Interviewer: A glutamate sits among the prolines and glycines of a loop on our target, a bacterial HAD family hydrolase, offering a charge in a stretch of rings and backbone. The target reads: MVPPPASITFDVDDTLYLERDYARSGFRAAGAWAERALGLGLLAERAWAAFEAGVRGRVFDVALRDCGCTPTPALVQQLVEVYRAHVPDIALLPDAHALLPRLHPRAALACVTDGPLRSQQAKAQALQLARWLSPLVLTAQWGPGFEKPHPRAFALVEEAHGVRAESCVYVADNPAKDFVAPHARGWRTVRLRRAGGLHAARASGADVDHELPDLEGLPGLLGLQLG

The 83-residue minibinder starts as: MFKGMSIEEAVDFLEEQYEEAKEKFKDKSLDEELGPEERILYYFLKIKSSELYAKEYKDERLIKGLKNYKEYVKEELEKVLKQ

The two are predicted to dock like this:
Amino acid sequence: MVPPPASITFDVDDTLYLERDYARSGFRAAGAWAERALGLGLLAERAWAAFEAGVRGRVFDVALRDCGCTPTPALVQQLVEVYRAHVPDIALLPDAHALLPRLHPRAALACVTDGPLRSQQAKAQALQLARWLSPLVLTAQWGPGFEKPHPRAFALVEEAHGVRAESCVYVADNPAKDFVAPHARGWRTVRLRRAGGLHAARASGADVDHELPDLEGLPGLLGLQLG
Amino acid sequence: MFKGMSIEEAVDFLEEQYEEAKEKFKDKSLDEELGPEERILYYFLKIKSSELYAKEYKDERLIKGLKNYKEYVKEELEKVLKQ
Repeated sequence: MVPPPASITFDVDDTLYLERDYARSGFRAAGAWAERALGLGLLAERAWAAFEAGVRGRVFDVALRDCGCTPTPALVQQLVEVYRAHVPDIALLPDAHALLPRLHPRAALACVTDGPLRSQQAKAQALQLARWLSPLVLTAQWGPGFEKPHPRAFALVEEAHGVRAESCVYVADNPAKDFVAPHARGWRTVRLRRAGGLHAARASGADVDHELPDLEGLPGLLGLQLG
Repeated sequence: MFKGMSIEEAVDFLEEQYEEAKEKFKDKSLDEELGPEERILYYFLKIKSSELYAKEYKDERLIKGLKNYKEYVKEELEKVLKQ
């Protein structure tokens, strides 16, 4: 029986909440702007439909045409700016919401997440991650090159929690990049293969120790008896 | 950026671009706005940064583990070269 971990670190996107919900939140904000500014009441719905159909990049061009509005570069740029600046309307998935408070008294908890600094700050605030997770390591704070697979974030967590790598767990979703550094350091690696997750179809590599479809099995996997 | 290159030529080109890439992305905190070729360059920057760390600290396990990410980036480069 492997001893329970002293430290558990979580990614954010497609781990604690679904990244597609961020996209939907942004389309709703752009649609609200378009309704007020242009009288277009269906833009959010059309943008979401295009996104679900697989349209990436030019979602607003397609959505505007579907609303009978000719897209111009200036109009598309305005919608993109509203999308980028919006305050995310997102929430922890129910399993994450239930689990984090129960883990908090049993292990030191942290966050390591890649992505644009402002976006990841907004996500962390909207999900209230600081309530349970410390440190919140947003790798973009160090500039280019320090995102995963770079090990700097994981070394920081070890130091902050005062633990050895062998007592640490990383829980994340992206098998291309997320597990390289923690596995090399001796962390236990747990991949979530969430329904609706962006990377769910890609196979795990040798640096993934365990797969789960969601967080429900995490306490049992880690030998934690949560009461 | 990669017009007409084989995959081997593109990899060699990327190796020459490390210092320029560091400058290009030094203030950029949002890689989702990058076009496909710029994303490859950004991924390569992450590989080189991680390799330099591993060399400095003599971390052979990280070098071995980086093969997984390099394979992913090579697959993405292949998609870009086939456009």

How do we judge mutations to the binder?

Designer: Structures and binding outcomes alike are computed estimates, and none has been measured. Each round is compared with the template, the best design so far. That target glutamate is Glu147, and the binder's second helix lies along its loop.

Interviewer: What happens with arginine 39 to lysine, in that helix?

Designer: Predicted affinity increases, and this becomes the template. Neither side chain holds a steady contact with the target, and binder Asn68 loses its hydrogen bond to target Asp207, so the contacts don't explain the gain.

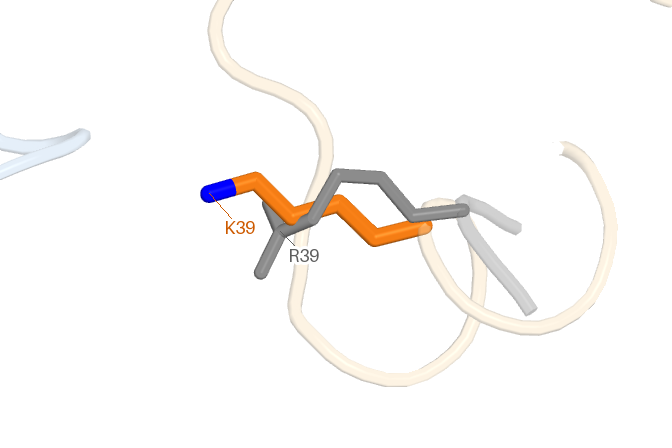
Arginine 39 to lysine has no target residue near enough to draw; close-ups show old side chains gray, new ones orange and target residues blue. In every panel, a dashed line is a polar contact in that particular model; some don't hold up in repeat predictions, and the text doesn't count them.

Interviewer: And glutamate 33 to phenylalanine, in the binder's loop?

Designer: The modelled interface improves, so Phe33 is kept. The template's glutamate only grazes the target's Gly57 and Val80, whereas the ring settles against Phe60, Val80 and Tyr83, a greasy patch that probably suits it better than a charge. Binder Asp31 also gains a salt bridge to target Arg84.

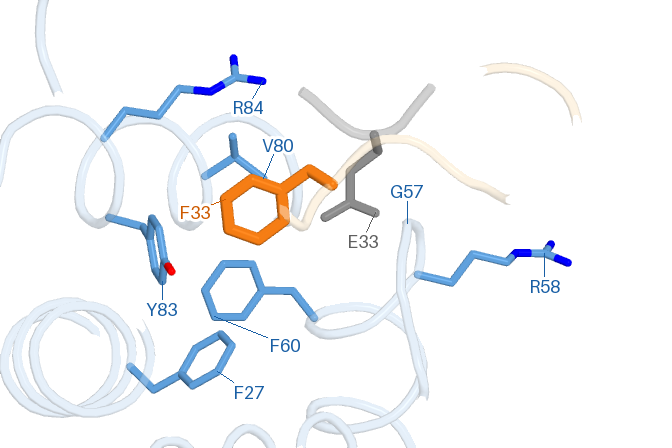
Glutamate 33 to phenylalanine, with target residues including Phe60, Val80, Tyr83 and Arg84.

Interviewer: In the third helix, tyrosine 69 to alanine with tyrosine 72 to tryptophan?

Designer: Predicted affinity decreases sharply. Tyr69 lies against the target's Pro149 and Lys177, while alanine just brushes Ala176. Tryptophan keeps Tyr72's contacts with target Ala176 and Arg202. I suspect the missing ring at 69, though the pairing prevents certainty.

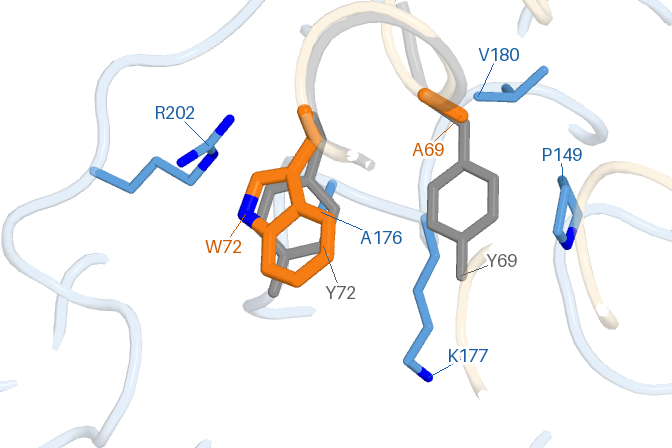
Tyrosine 69 to alanine and tyrosine 72 to tryptophan, near target Pro149, Ala176, Lys177 and Arg202.

Interviewer: How about leucine 45 to tyrosine and leucine 62 to tyrosine?

Designer: The modelled interaction gets much weaker. Position 45, in the second helix, loses target Pro144. In the third, Tyr62 hydrogen-bonds to the target's Pro149 backbone but gives up Ala184. Binder Lys46 and Ser49 lose their backbone hydrogen bonds to the target loop, so the larger rings may be unseating the helices.

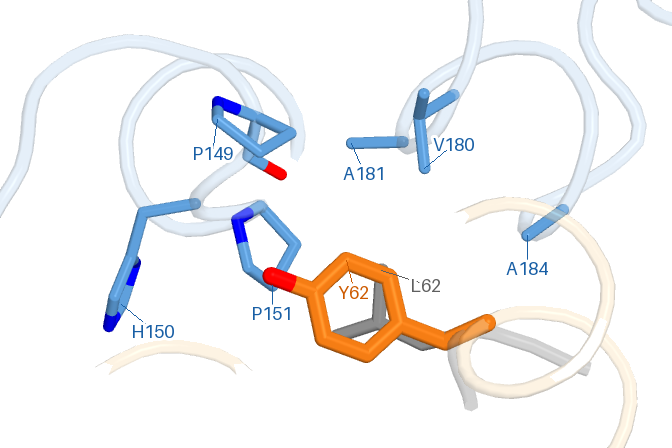
Leucine 62 to tyrosine, among target Pro149, Pro151, Val180 and Ala184.

Interviewer: Back in the loop, serine 29 to valine and phenylalanine 33 to methionine?

Designer: That pair is predicted to be harmful. Valine retains target Pro116 and adds Gly115, but methionine holds only Val80, leaving Phe60 and Tyr83. A flexible chain may cover that patch less well than a flat ring.

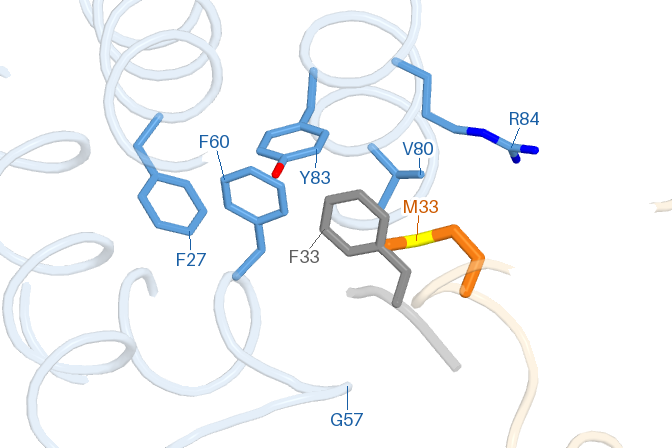
Phenylalanine 33 to methionine, beside target Phe60, Val80 and Tyr83.

Interviewer: Next door, leucine 34 to valine?

Designer: Predicted affinity stays about level, and the template stands. Leucine has no lasting target contact and valine merely skims Arg56 and Gly57, suggesting a peripheral position.

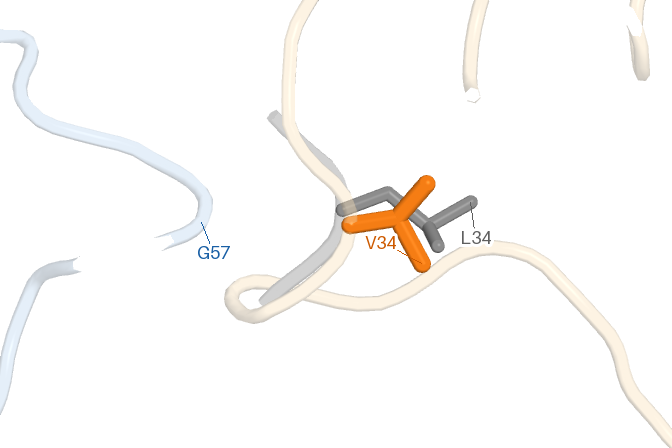
Leucine 34 to valine, with target Gly57.

Interviewer: What of valine 11 to isoleucine with tyrosine 43 to glutamate?

Designer: The modelled interaction gets stronger, and both enter the template. These positions, in the first and second helices, have no steady target contact before or after. Binder Ser50 gains contact with target His150, while Lys46 loses its salt bridge to target Glu147. An effect on the binder's own fold is possible, but the contacts offer no clear reason.

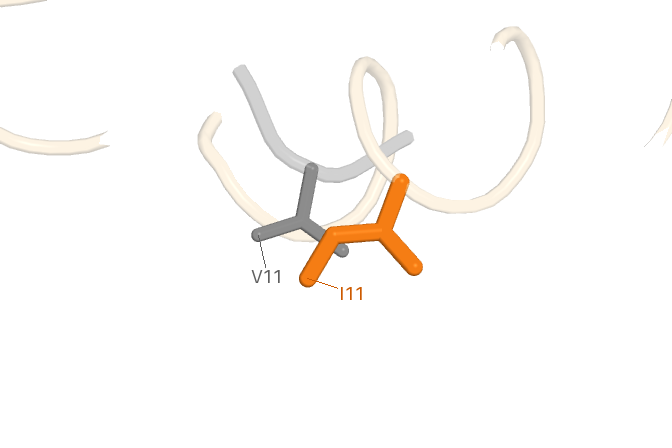
Valine 11 to isoleucine, with no target residue close enough to show.

Interviewer: Take tyrosine 42 to leucine, with aspartate 59 to histidine in a loop.

Designer: The modelled interface deteriorates badly. From the second helix, Tyr42 rests on the target's Pro144 and Glu147 and hydrogen-bonds to that glutamate. Leucine, lacking ring and hydroxyl, does none of this. His59 newly touches target Ala184, but the loss at 42 seems the likelier cause.

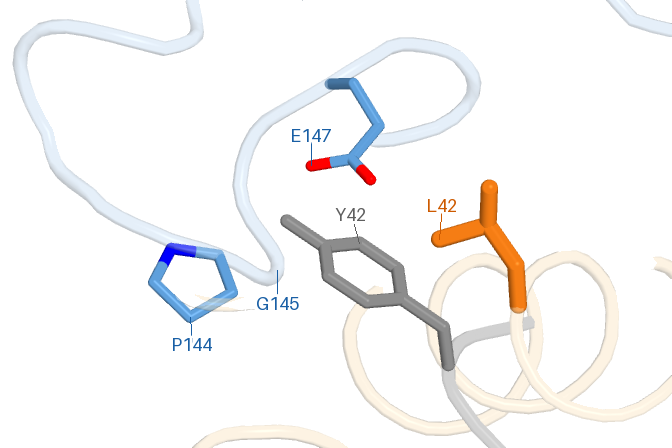
Tyrosine 42 to leucine, facing target Pro144, Gly145 and Glu147.

Interviewer: And leucine 45 to arginine with serine 49 to phenylalanine?

Designer: Predicted affinity falls steeply. Arg45 keeps target Pro144 and adds a salt bridge to Glu147, but Phe49 cannot make serine's hydrogen bond to the target's Gly145 backbone. Binder Tyr42 also stops resting on Pro144 and Glu147, so the added bulk may crowd this face.

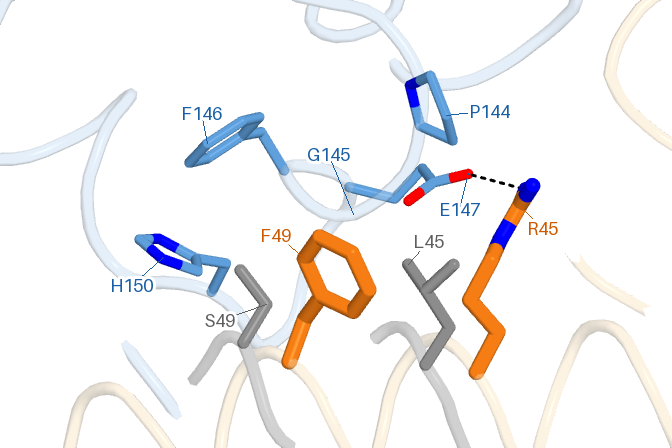
Leucine 45 to arginine and serine 49 to phenylalanine, along target residues Pro144 to Glu147.

Interviewer: In the third helix, arginine 61 to lysine and tyrosine 72 to serine?

Designer: They are predicted to be harmless, though neither is adopted. Lysine still touches target Ala184 but drops arginine's hydrogen bonds to the His183 and Ala184 backbone. Serine lets go of target Ala176 and Arg202. Those contacts appear dispensable.

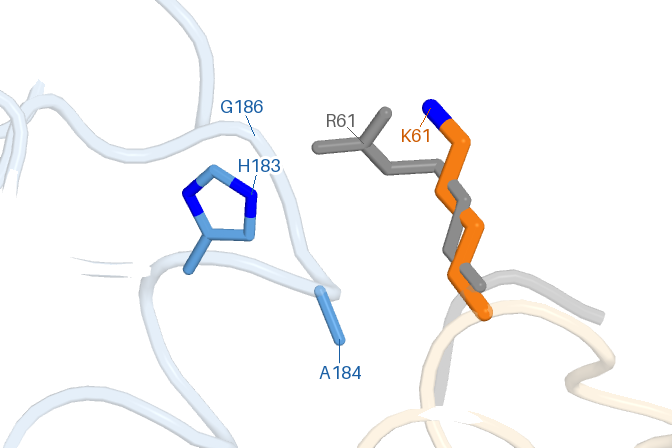
Arginine 61 to lysine, by target His183, Ala184 and Gly186.

Interviewer: Leucine 45 to phenylalanine, together with leucine 62 to isoleucine?

Designer: The modelled interaction weakens. Phe45 touches the target's Pro144 and Gly145, while Ile62 trades Pro151 for Val180 and Ala181. Binder Ser50 loses its hydrogen bond to the target's His150 backbone. Both replacements are hydrophobic, so shape probably matters, though either could be responsible.

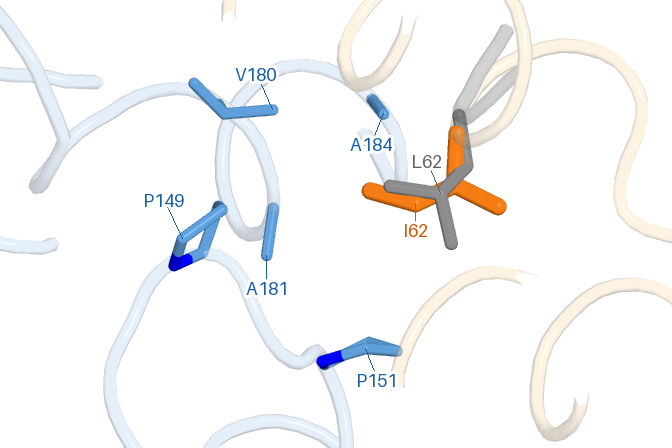
Leucine 62 to isoleucine, with target Pro151, Val180, Ala181 and Ala184.

Interviewer: What does lysine 46 to arginine do in the second helix?

Designer: Predicted affinity hardly moves, so lysine stays. Arginine makes a salt bridge to target Glu147, but loses the hydrogen bond to the Lys148 backbone and sits near the positive Lys177. These effects may cancel.

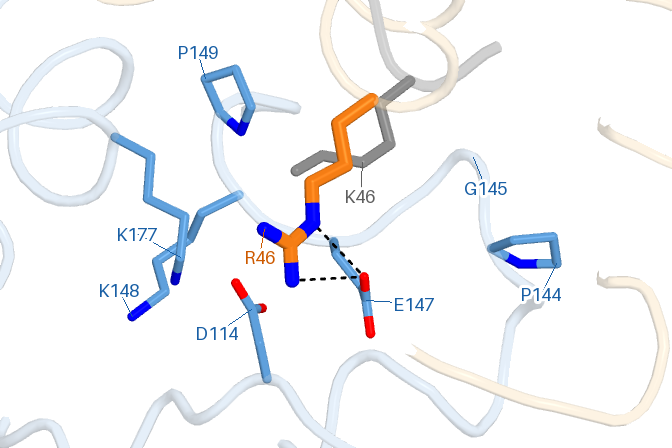
Lysine 46 to arginine, near target Glu147, Lys148 and Lys177.

Interviewer: And tyrosine 72 to leucine?

Designer: The modelled interface is essentially unchanged, and the template remains. Leucine keeps target Ala176 and releases Arg202. Like the serine earlier, it suggests this position needs no ring.

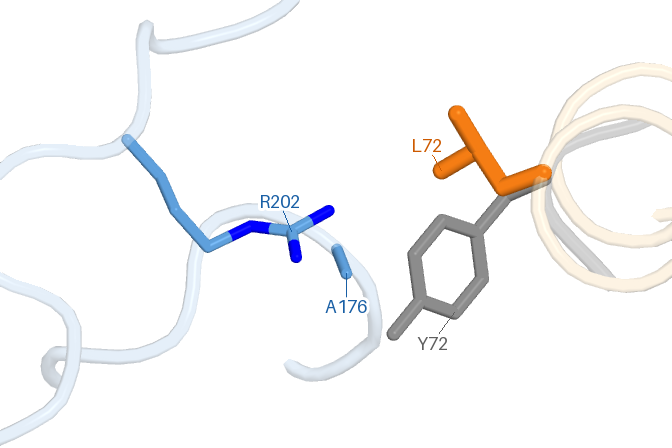
Tyrosine 72 to leucine, beside target Ala176 and Arg202.

Interviewer: Serine 29 to proline, with lysine 39 back to arginine?

Designer: Together they are predicted to be neutral and are not kept. Proline loosens the contact with target Pro116, and arginine only grazes target Arg56. Lysine's earlier advantage isn't evident here.

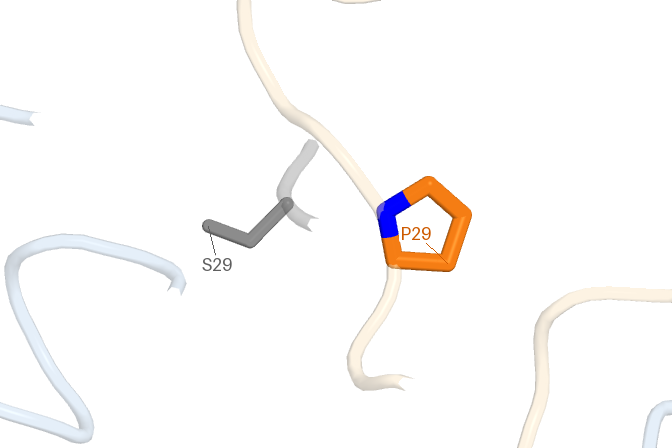
Serine 29 to proline, with the old binder laid onto the new pose and no target residue near enough to draw.

Interviewer: And serine 29 to proline alone?

Designer: Again predicted affinity holds steady, and serine stays. Here proline rests against the target's Arg84 as well as Pro116. The binder's loop seems to tolerate a rigid residue without benefiting.

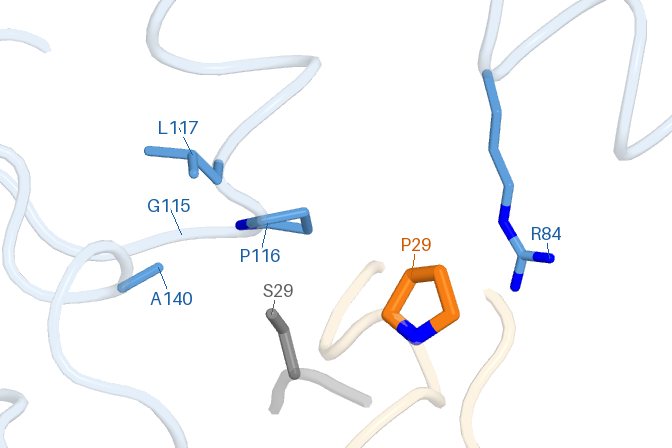
Serine 29 to proline, with target residues including Arg84, Gly115 and Pro116.

Interviewer: What about phenylalanine 33 to valine and leucine 66 to asparagine?

Designer: The pair is predicted to be very harmful. Phe33 now lies against the target's Val80 and Arg84, and valine reaches only Val80. In the third helix, Leu66 leans on target Pro149, which polar asparagine scarcely meets. Both shrink nonpolar contact, so either may contribute.

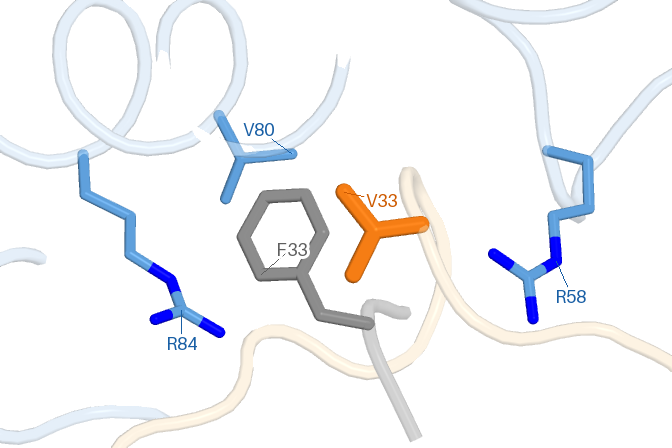
Phenylalanine 33 to valine, near target Arg58, Val80 and Arg84.

Interviewer: And tyrosine 42 to threonine?

Designer: Predicted affinity decreases. Threonine has a hydroxyl but is apparently too short, losing both target Pro144 and Glu147. Binder Leu45 also slips off Pro144. As a lone mutation, this is direct support for tyrosine here.

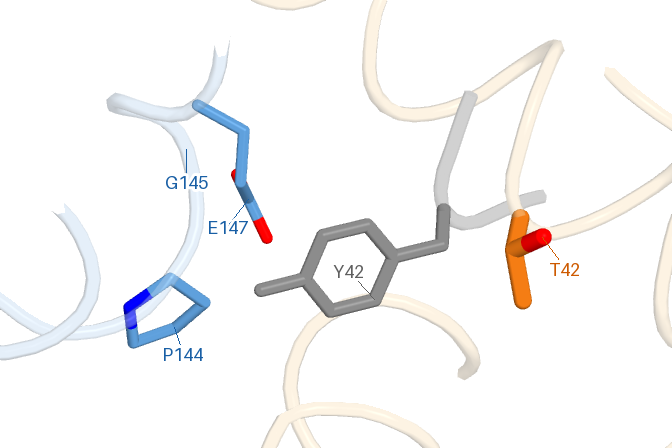
Tyrosine 42 to threonine, opposite target Pro144, Gly145 and Glu147.

Interviewer: Which design comes out best?

Designer: The template from round seven, carrying Ile11, Phe33, Lys39 and Glu43. Its predicted affinity is far above the start's, and its interface is modelled with confidence. It reads: MFKGMSIEEAIDFLEEQYEEAKEKFKDKSLDEFLGPEEKILYEFLKIKSSELYAKEYKDERLIKGLKNYKEYVKEELEKVLKQ

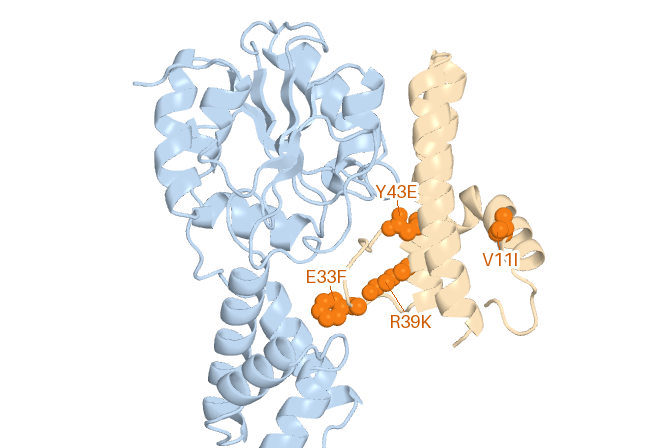
The final complex, with the target pale blue, the binder pale orange and side chains that differ from the start as orange spheres.

Interviewer: So what does this target want from a binder?

Designer: The predictions most clearly favor Tyr42, whose ring and hydroxyl meet the target's Pro144 and Glu147, and Phe33 on the patch around target Val80. With less certainty, since these mutations come in pairs, they favor leucines at 45, 62 and 66 and tyrosine at 69 against the target's prolines, with a small serine at 49 bonding to backbone. Binder Lys46 and Ser50 also hydrogen-bond to that loop, while positions 29, 34, 61 and 72 look tolerant.

The predictions argue against removing the rings at 33, 42 or 69, adding bulk at 45, 49 or 62, or making 66 polar. A new salt bridge to target Glu147 brings no predicted gain in either round that introduces one, so a close fit along its loop appears to matter more than pairing its charge.